The target is a bacterial globin of the protozoan/cyanobacterial family. The site considered here is mostly helical, with nonpolar patches set among polar and charged side chains.

Target sequence: MNLYQLAGGSAALHRMTRTFLAKAQTDPLLAEMFAGKDDHAEHIAGYFIMNFGGPDDYLRDRGDLRFLLRQHVGLHIAEVQRARWLELMTESAHETGMPEAFIAVFVQYLQGTSHTTVQVSNLSPDQARAMLGG

The starting design is a 68-residue minibinder: SRREELEKKMKELVKELAPKIQTSDDKDEFYEVYMKLAKIGKEELGMDDEEVRDFILKLFLKFIPALI

Modelled complex:
Amino acid sequence: MNLYQLAGGSAALHRMTRTFLAKAQTDPLLAEMFAGKDDHAEHIAGYFIMNFGGPDDYLRDRGDLRFLLRQHVGLHIAEVQRARWLELMTESAHETGMPEAFIAVFVQYLQGTSHTTVQVSNLSPDQARAMLGG
Amino acid sequence: SRREELEKKMKELVKELAPKIQTSDDKDEFYEVYMKLAKIGKEELGMDDEEVRDFILKLFLKFIPALI
């Protein structure tokens, strides 16, 4: 059983990320970063679906990881914001009824990717162009 | 094949460097790991910039999370 199946498939992952986005858009630490990003929950879910062993045809632009990462360039994410993001995504997993076995593994995964997100948010324009294009 | 051998070398390098990437907020360290891998992809595998970006970022996704 892969992590996608353990989560309950695409519908479960979309419910979780929509719950997360609603929380983030009203959170004092995160709201400004997520303002106007109403489709971001779909991108996050598509990314998880692909990486957890689900169908990769779910992503609108064929799973362009660089698109997701480029949304973070220039944000200069603080450690408190990274930690809050992880908290809200974990809460969203619980609130949408994800199995505890999934959540344990998912949180470990998120710790790694959240640090990468912080690193990307602080790249200079030249570094971002080299790594991400555009 | 040679491509498979060098991809394995890059995979092993990402695994070796993953703890440093996953515990550091230092963007310069992250950038330098990327550039080290990109040099291998371009110089030894003949990848262009787009191909090397896609390949390395897929490796980061596969091997940076603690699950792998």

All structures and binding outcomes described here are computed, not measured. The binder has three helices and a C-terminal tail. Initially, its second helix lies against target Gln119, Gln127 and Met131, while its third passes target Arg66. Each round makes substitutions in the parent, the best design so far, and is judged against it. Residues belong to the binder unless assigned to the target, or globin.

Round 1 changes Gln22 to His, Tyr34 to Met and Asp54 to Tyr, and is predicted to be harmful. In the parent, Gln22 touches target Gly112, Tyr34 hydrogen-bonds to the backbone of target Ala130, and Asp54 forms a salt bridge with target Arg66. The variant cannot be placed reliably, but removing both a hydroxyl and a paired charge is a plausible cost.

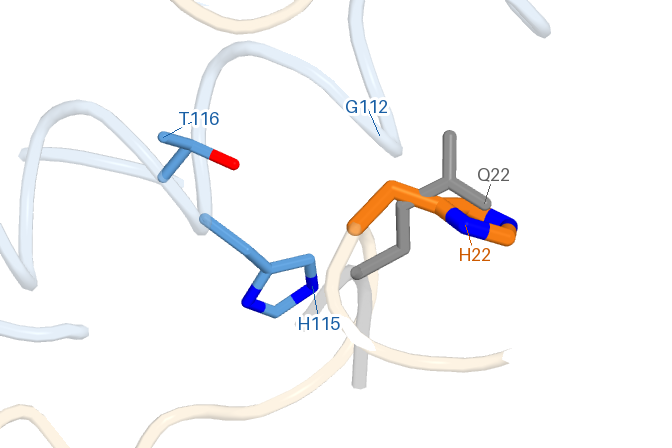
Gln22 to His near target Gly112, His115 and Thr116, with the old side chain gray, the new one orange and target residues blue. Throughout, dashed lines are the polar contacts of just the one model drawn; some don't hold up in repeat predictions, and the text doesn't count them.

Round 2 tries Tyr31 to Asp, Tyr34 to Arg and Arg53 to Tyr, a set predicted to be very harmful. All three original side chains rest against target Met131. With no dependable structure for the variant, one can only infer that two charged groups are poor replacements for aromatic rings around a methionine.

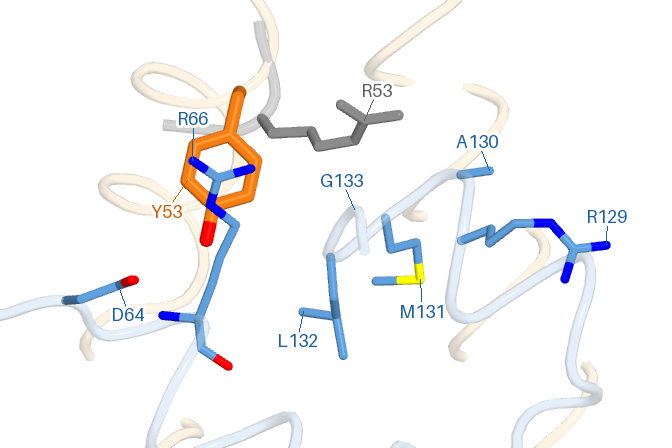
Arg53 to Tyr, laid onto the parent's pose, near target Arg66, Ala130 and Met131.

In round 3, Phe30 to Tyr, Tyr31 to Leu and Ala66 to Ser are predicted to be strongly harmful. Phe30 sits against target Val120 and Met131, Tyr31 against target Gln127 and Met131, and Ala66 has no steady partner. The new arrangement is uncertain, though an added hydroxyl at position 30 may fit badly on that nonpolar surface.

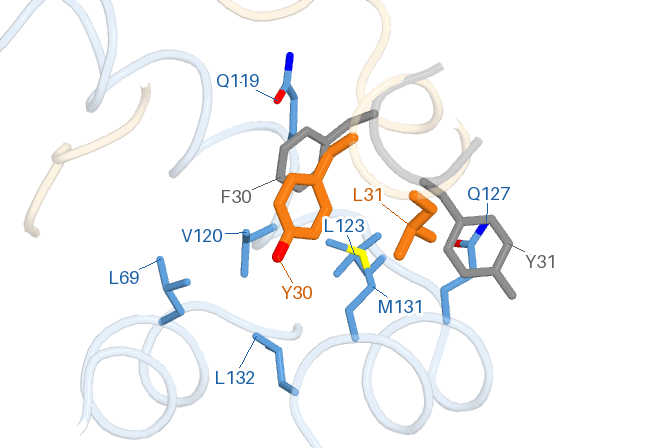
Phe30 to Tyr and Tyr31 to Leu, laid onto the parent's pose, beside target Val120, Gln127 and Met131.

Round 4 pairs Lys27 to Gly with Tyr31 to Asn, and the predicted effect is harmful. Lys27 lies along target Gln119, Asn122 and Leu123 and hydrogen-bonds to target Gln127. No clear binding mode emerges for the variant. Both replacements offer less packing surface, and glycine may also loosen the second helix.

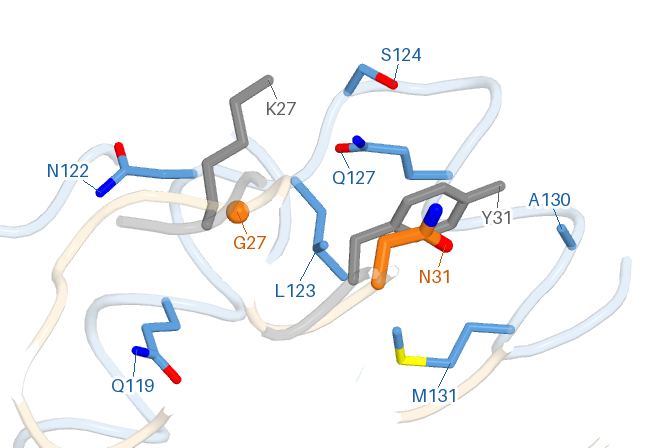
Lys27 to Gly and Tyr31 to Asn near target Asn122, Leu123, Gln127 and Met131.

Ser24 to His and Phe30 to His make up round 5, which is predicted to be very harmful. Ser24 bonds to target Gln119 through its backbone, whereas Phe30 packs with its ring. The variant's placement is unresolved, but as in round 3, a more polar ring facing target Val120 and Met131 is a reasonable suspect.

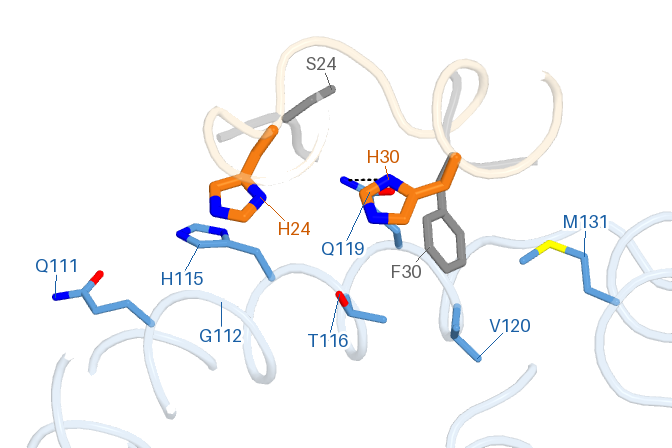
Phe30 to His and Ser24 to His, with target His115, Gln119, Val120 and Met131.

Round 6 introduces Tyr31 to Glu, Leu61 to Glu and Ala66 to Thr, together predicted to be harmful. The parent's Leu61 packs against target Tyr47 and Leu65, and Tyr31 covers target Met131. Carboxylates would be costly to strip of water at either spot, although there is no trustworthy model of the variant to confirm this.

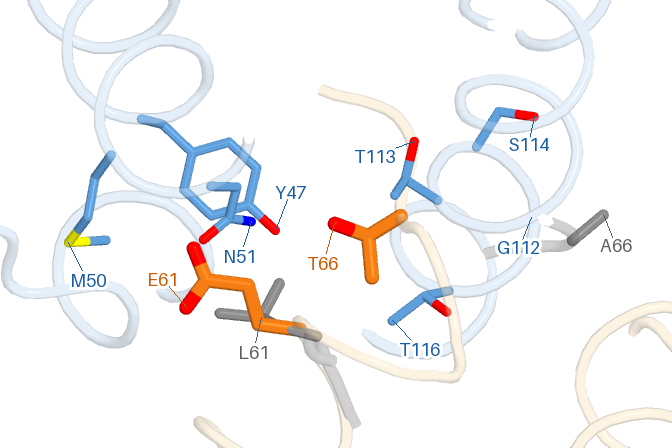
Ala66 to Thr and Leu61 to Glu, laid onto the parent's pose, near target Tyr47, Met50 and Thr113.

Round 7 changes Asp25 to Asn, Lys62 to Arg and Leu67 to Phe, and is predicted to be helpful. Asp25 sits close to the like charge of target Glu79. Neutral Asn25 hydrogen-bonds to that glutamate, keeps the bond to target His115 and meets target Val118, so relief of repulsion probably contributes. Arg62 only grazes target Asn51, while position 67 moves from target Tyr109 to His72. All three substitutions enter the new parent.

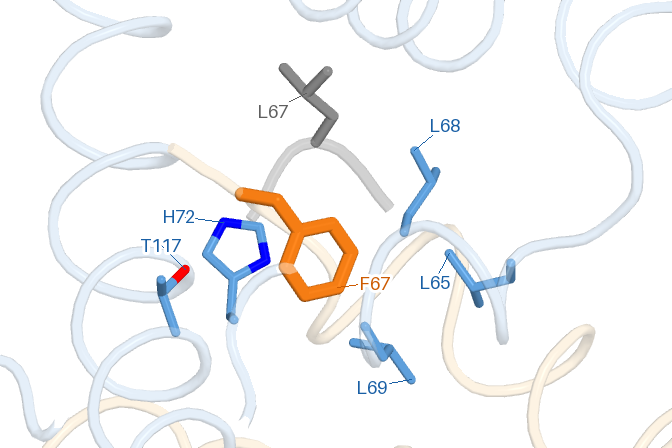
Leu67 to Phe, with the old binder laid onto the new pose, near target Leu69, His72 and Thr117.

In round 8, Arg53 to Asn and Ile64 to Met are predicted to be harmless but bring no gain, so the parent stays. Ile64 hardly reaches the globin, while Met64 settles among target Leu68, Leu69, His72 and Val120. Asn53, however, gives up arginine's packing and its hydrogen bonds to the backbone of target Arg129 and Ala130. A gain and a loss may be cancelling.

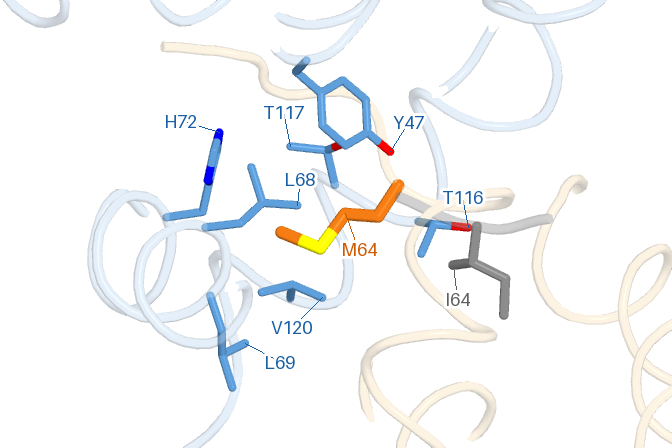
Ile64 to Met among target Tyr47, Leu68, Leu69, His72 and Val120.

Round 9 combines Glu29 to Asp with Ile64 to Met, a pairing predicted to be helpful. The flexible, unbranched methionine reaches the same largely nonpolar patch, this time with Arg53 retained. Position 29 merely goes from brushing target Gln119 to having no steady contact, which makes Met64 the likelier contributor, though it is never tested alone. Both are carried forward.

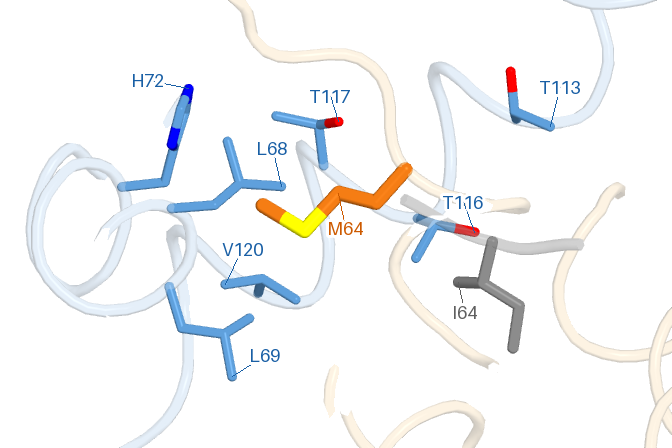
Ile64 to Met beside target Leu69, His72, Thr116 and Val120.

Thr23 to Val and Ala66 to Pro follow in round 10 and are predicted to be helpful. Position 23 skims target His115 before and after. Position 66 shifts from target Ile44 and Tyr47 to target Leu69, Thr117 and Val120, and Phe67 picks up target Phe48. A second proline beside Pro65 may stiffen the tail in a useful shape, even though several backbone hydrogen bonds disappear. This variant becomes the parent.

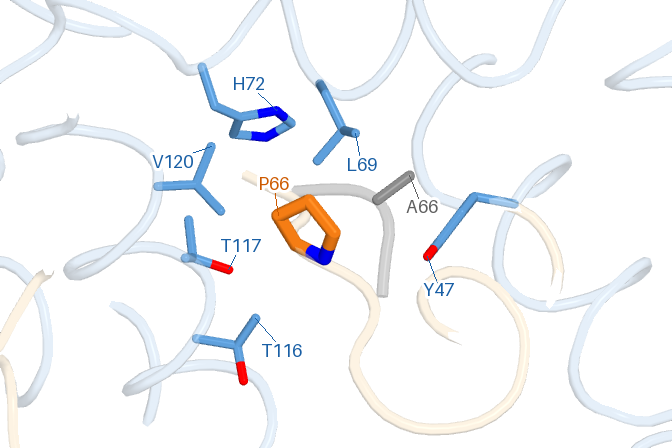
Ala66 to Pro, with the old binder laid onto the new pose, near target Leu69, Thr117 and Val120.

Round 11 makes Gln22 to Ser, Phe30 to Val and Ile68 to Ala, with a harmful predicted result. Ser22 loses the hydrogen bond to target Thr116, and Val30 covers less surface than the ring. Ile68 nestles among target Met33, Phe34, Ile77 and Trp85, whereas alanine keeps only a backbone bond to target His72. Vacating that hydrophobic pocket may explain much of the loss.

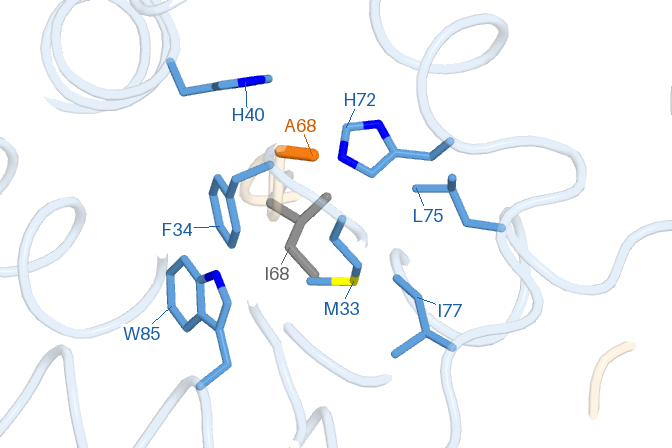
Ile68 to Ala among target Met33, Phe34, His72, Ile77 and Trp85.

Round 12, Asp54 to Asn with Phe60 to Tyr, is predicted to be very harmful. The salt bridge from position 54 to target Arg66 becomes an ordinary hydrogen bond, and Tyr60 loses phenylalanine's contact with target Met131. Compare round 7: the same acid-to-amide swap removes a repulsion beside a glutamate, but removes an attraction beside an arginine. Either substitution could contribute here.

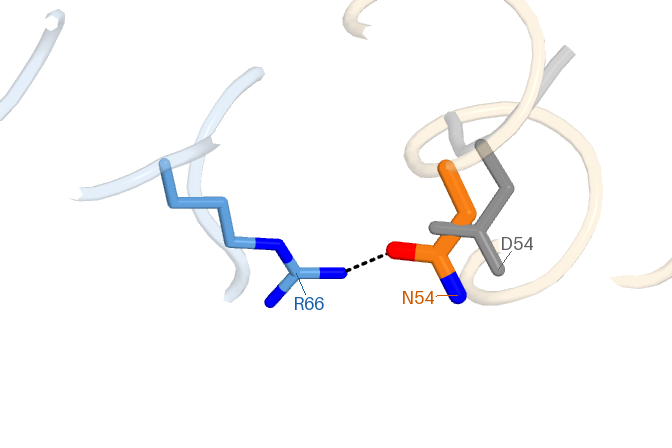
Asp54 to Asn opposite target Arg66.

In round 13, Asp26 to Lys and Glu50 to Asp are predicted to be severely harmful. Lys26 gains a backbone bond to target Gln119, but neighbouring Asn25 loses its bonds to target Glu79 and His115. Asp50 keeps its charge yet, being one carbon shorter, scarcely reaches target Arg66. The broken salt bridge and the disturbed loop are both plausible causes.

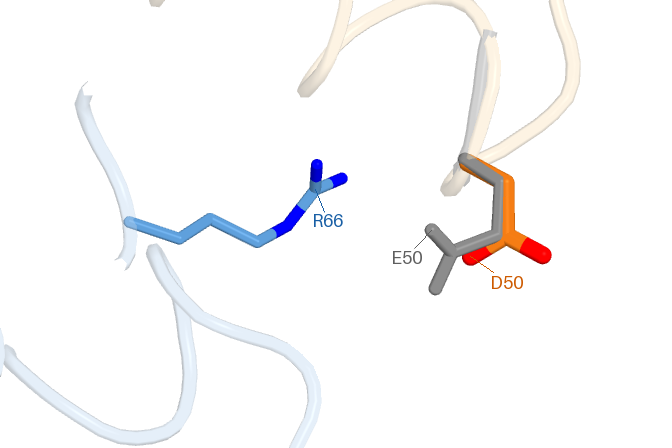
Glu50 to Asp beside target Arg66.

Round 14 brings Ile21 to Leu, Phe30 to Val and Phe63 to Val, which are predicted to be harmless, with no advantage, and are not kept. Leu21 preserves the backbone bond to target Gln119. Val30 sheds some packing but adds its own backbone bond to that glutamine, and Val63 engages target Thr113 and Thr116 where Phe63 has no steady partner. Position 30 apparently can do without a ring.

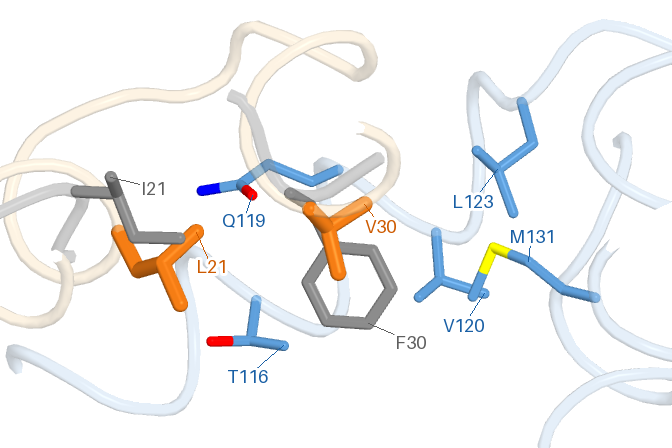
Phe30 to Val and Ile21 to Leu near target Thr116, Gln119, Val120 and Met131.

Val23 to Leu and Ile68 to Tyr, in round 15, are predicted to be very harmful. Position 23 loses only a glancing contact. Tyr68 still meets target Met33 and Phe34, but no longer target Ile77 or Trp85, and its backbone bonds to target His40 and His72 are gone. The larger, more polar ring may keep the tail's end from seating as before.

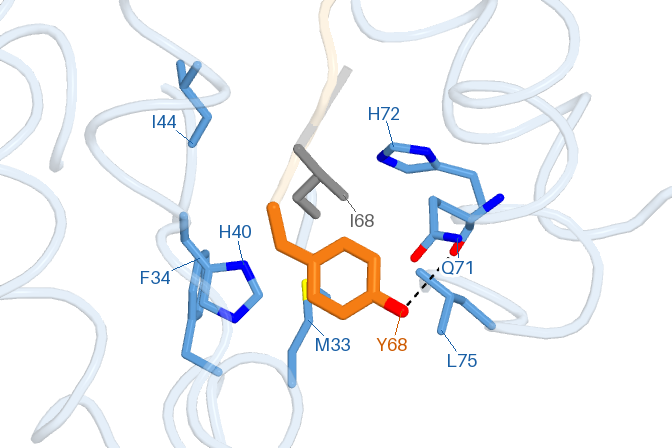
Ile68 to Tyr among target Met33, Phe34, His40, Gln71 and His72.

Round 16 changes Gln22 to Ala, Leu61 to Ala and Ile68 to Val, and the predicted effect is strongly harmful. Ala22 lacks the hydrogen bond to target Thr116, and Ala61 stops packing against target Tyr47 and Met50. Val68 keeps its backbone bonds but trades target Ile77 and Trp85 for Gln71 and Leu75. Shortening three contacting side chains at once probably leaves the interface underfilled.

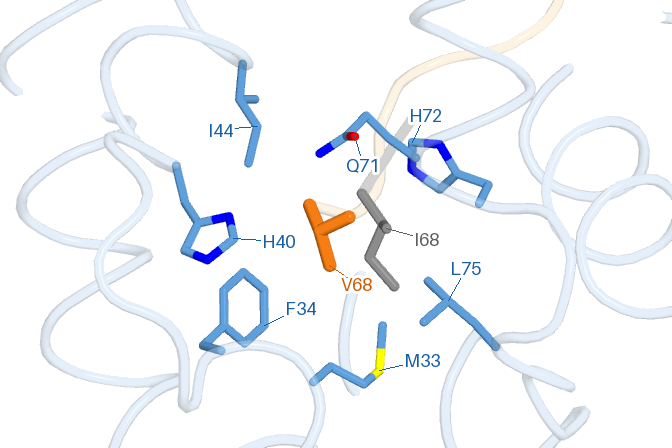
Ile68 to Val near target Met33, Phe34, His72 and Leu75.

Round 17 tries Lys27 to Pro, Phe30 to Val and Asp48 to Thr, a combination predicted to be helpful. Pro27 gives up the hydrogen bond to target Gln127 but still lies against target Gln119, Asn122 and Leu123. Proline often suits the first turn of a helix and may steady this one. Val30 touches target Met131 and gains a backbone bond to target Gln119, while position 48 stays off the interface. The contacts do not single out a cause, and all three substitutions join the parent.

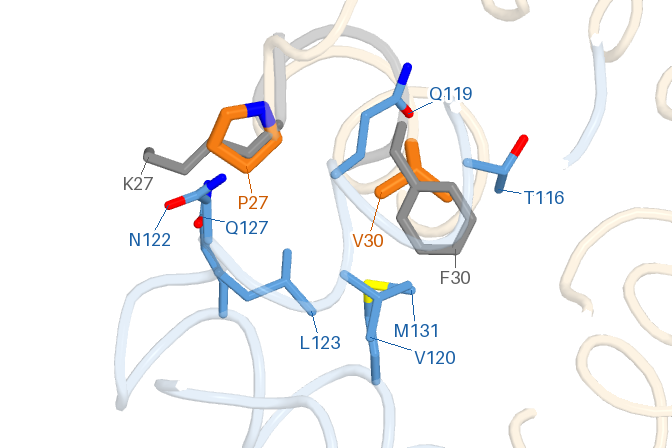
Phe30 to Val and Lys27 to Pro beside target Gln119, Asn122, Leu123 and Met131.

In round 18, Asp29 to Asn, Arg62 to Gln and Phe67 to Leu are predicted to be harmful. Position 29 remains peripheral, and Gln62 loses a backbone bond to target Tyr109. By now Phe67 fills a pocket that includes target Met33, Ile77, Arg82, Trp85 and Val118. Of these, leucine retains only the tryptophan, suggesting that the broad ring fits better.

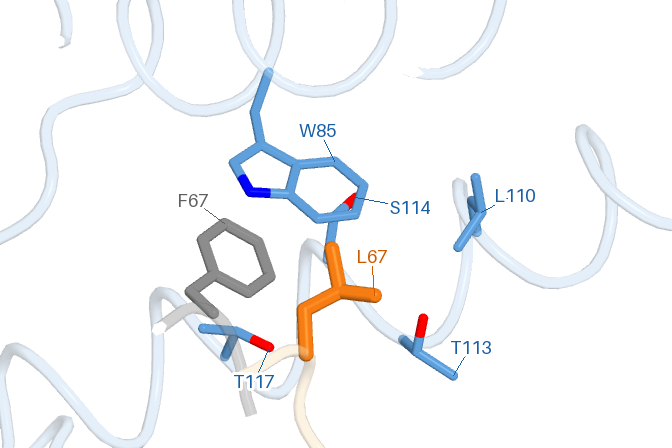
Phe67 to Leu, with the old binder laid onto the new pose, near target Trp85, Leu110 and Thr117.

Round 19 pairs Asn25 to Lys with Glu50 to Thr and is predicted to be very harmful. Lys25 forms a salt bridge with target Glu79 but loses asparagine's contacts with target His115 and Val118. Thr50 lets go of target Arg66 entirely. The new charge pair seems unable to make up for these losses.

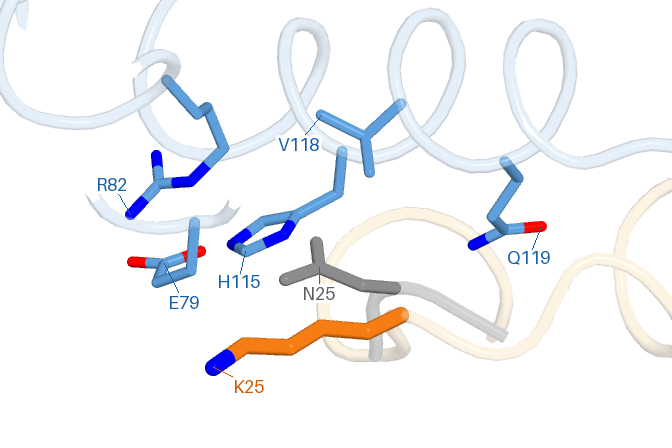
Asn25 to Lys near target Glu79, His115 and Val118.

The best design overall comes from round 17 and is predicted to bind far better than the start. It carries Thr23 to Val, Asp25 to Asn, Lys27 to Pro, Glu29 to Asp, Phe30 to Val, Asp48 to Thr, Lys62 to Arg, Ile64 to Met, Ala66 to Pro and Leu67 to Phe, and its interface is modelled with confidence.

Its sequence is: SRREELEKKMKELVKELAPKIQVSNDPDDVYEVYMKLAKIGKEELGMTDEEVRDFILKLFLRFMPPFI

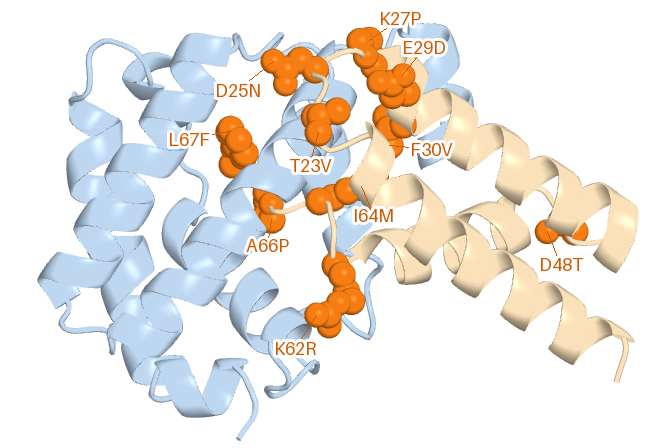
The whole final complex, with the target pale blue, the binder pale orange and side chains that differ from the start as orange spheres.

Because substitutions are always tested in groups, what this target wants at any single position is an inference. The predictions favor a hydrophobic, closely fitted end to the binder. Leu61 lies against target Tyr47, Met50 and Leu65, the long Met64 reaches target Leu69 and Val120, and prolines occupy positions 65 and 66. Aromatic Phe67 then sits by target Ile77 and Trp85, with Ile68 against target Met33 and Phe34.

Around the second helix, they favor a neutral hydrogen-bonding side chain at 25, facing target Glu79 and His115, along with proline at 27 and a nonpolar residue such as valine or phenylalanine at 30. Tyr31, Tyr34 and Arg53 surround target Met131, while the binder's backbone hydrogen-bonds to target Gln119. On the third helix, they favor two acids that can reach target Arg66, namely Glu50 and Asp54.

The changes to avoid, on these predictions, are polar rings at 30, replacing the tyrosines at 31 and 34, shortening Glu50, neutralizing either acid, making position 61 small or charged, and moving to a smaller residue at 67 or away from isoleucine at 68.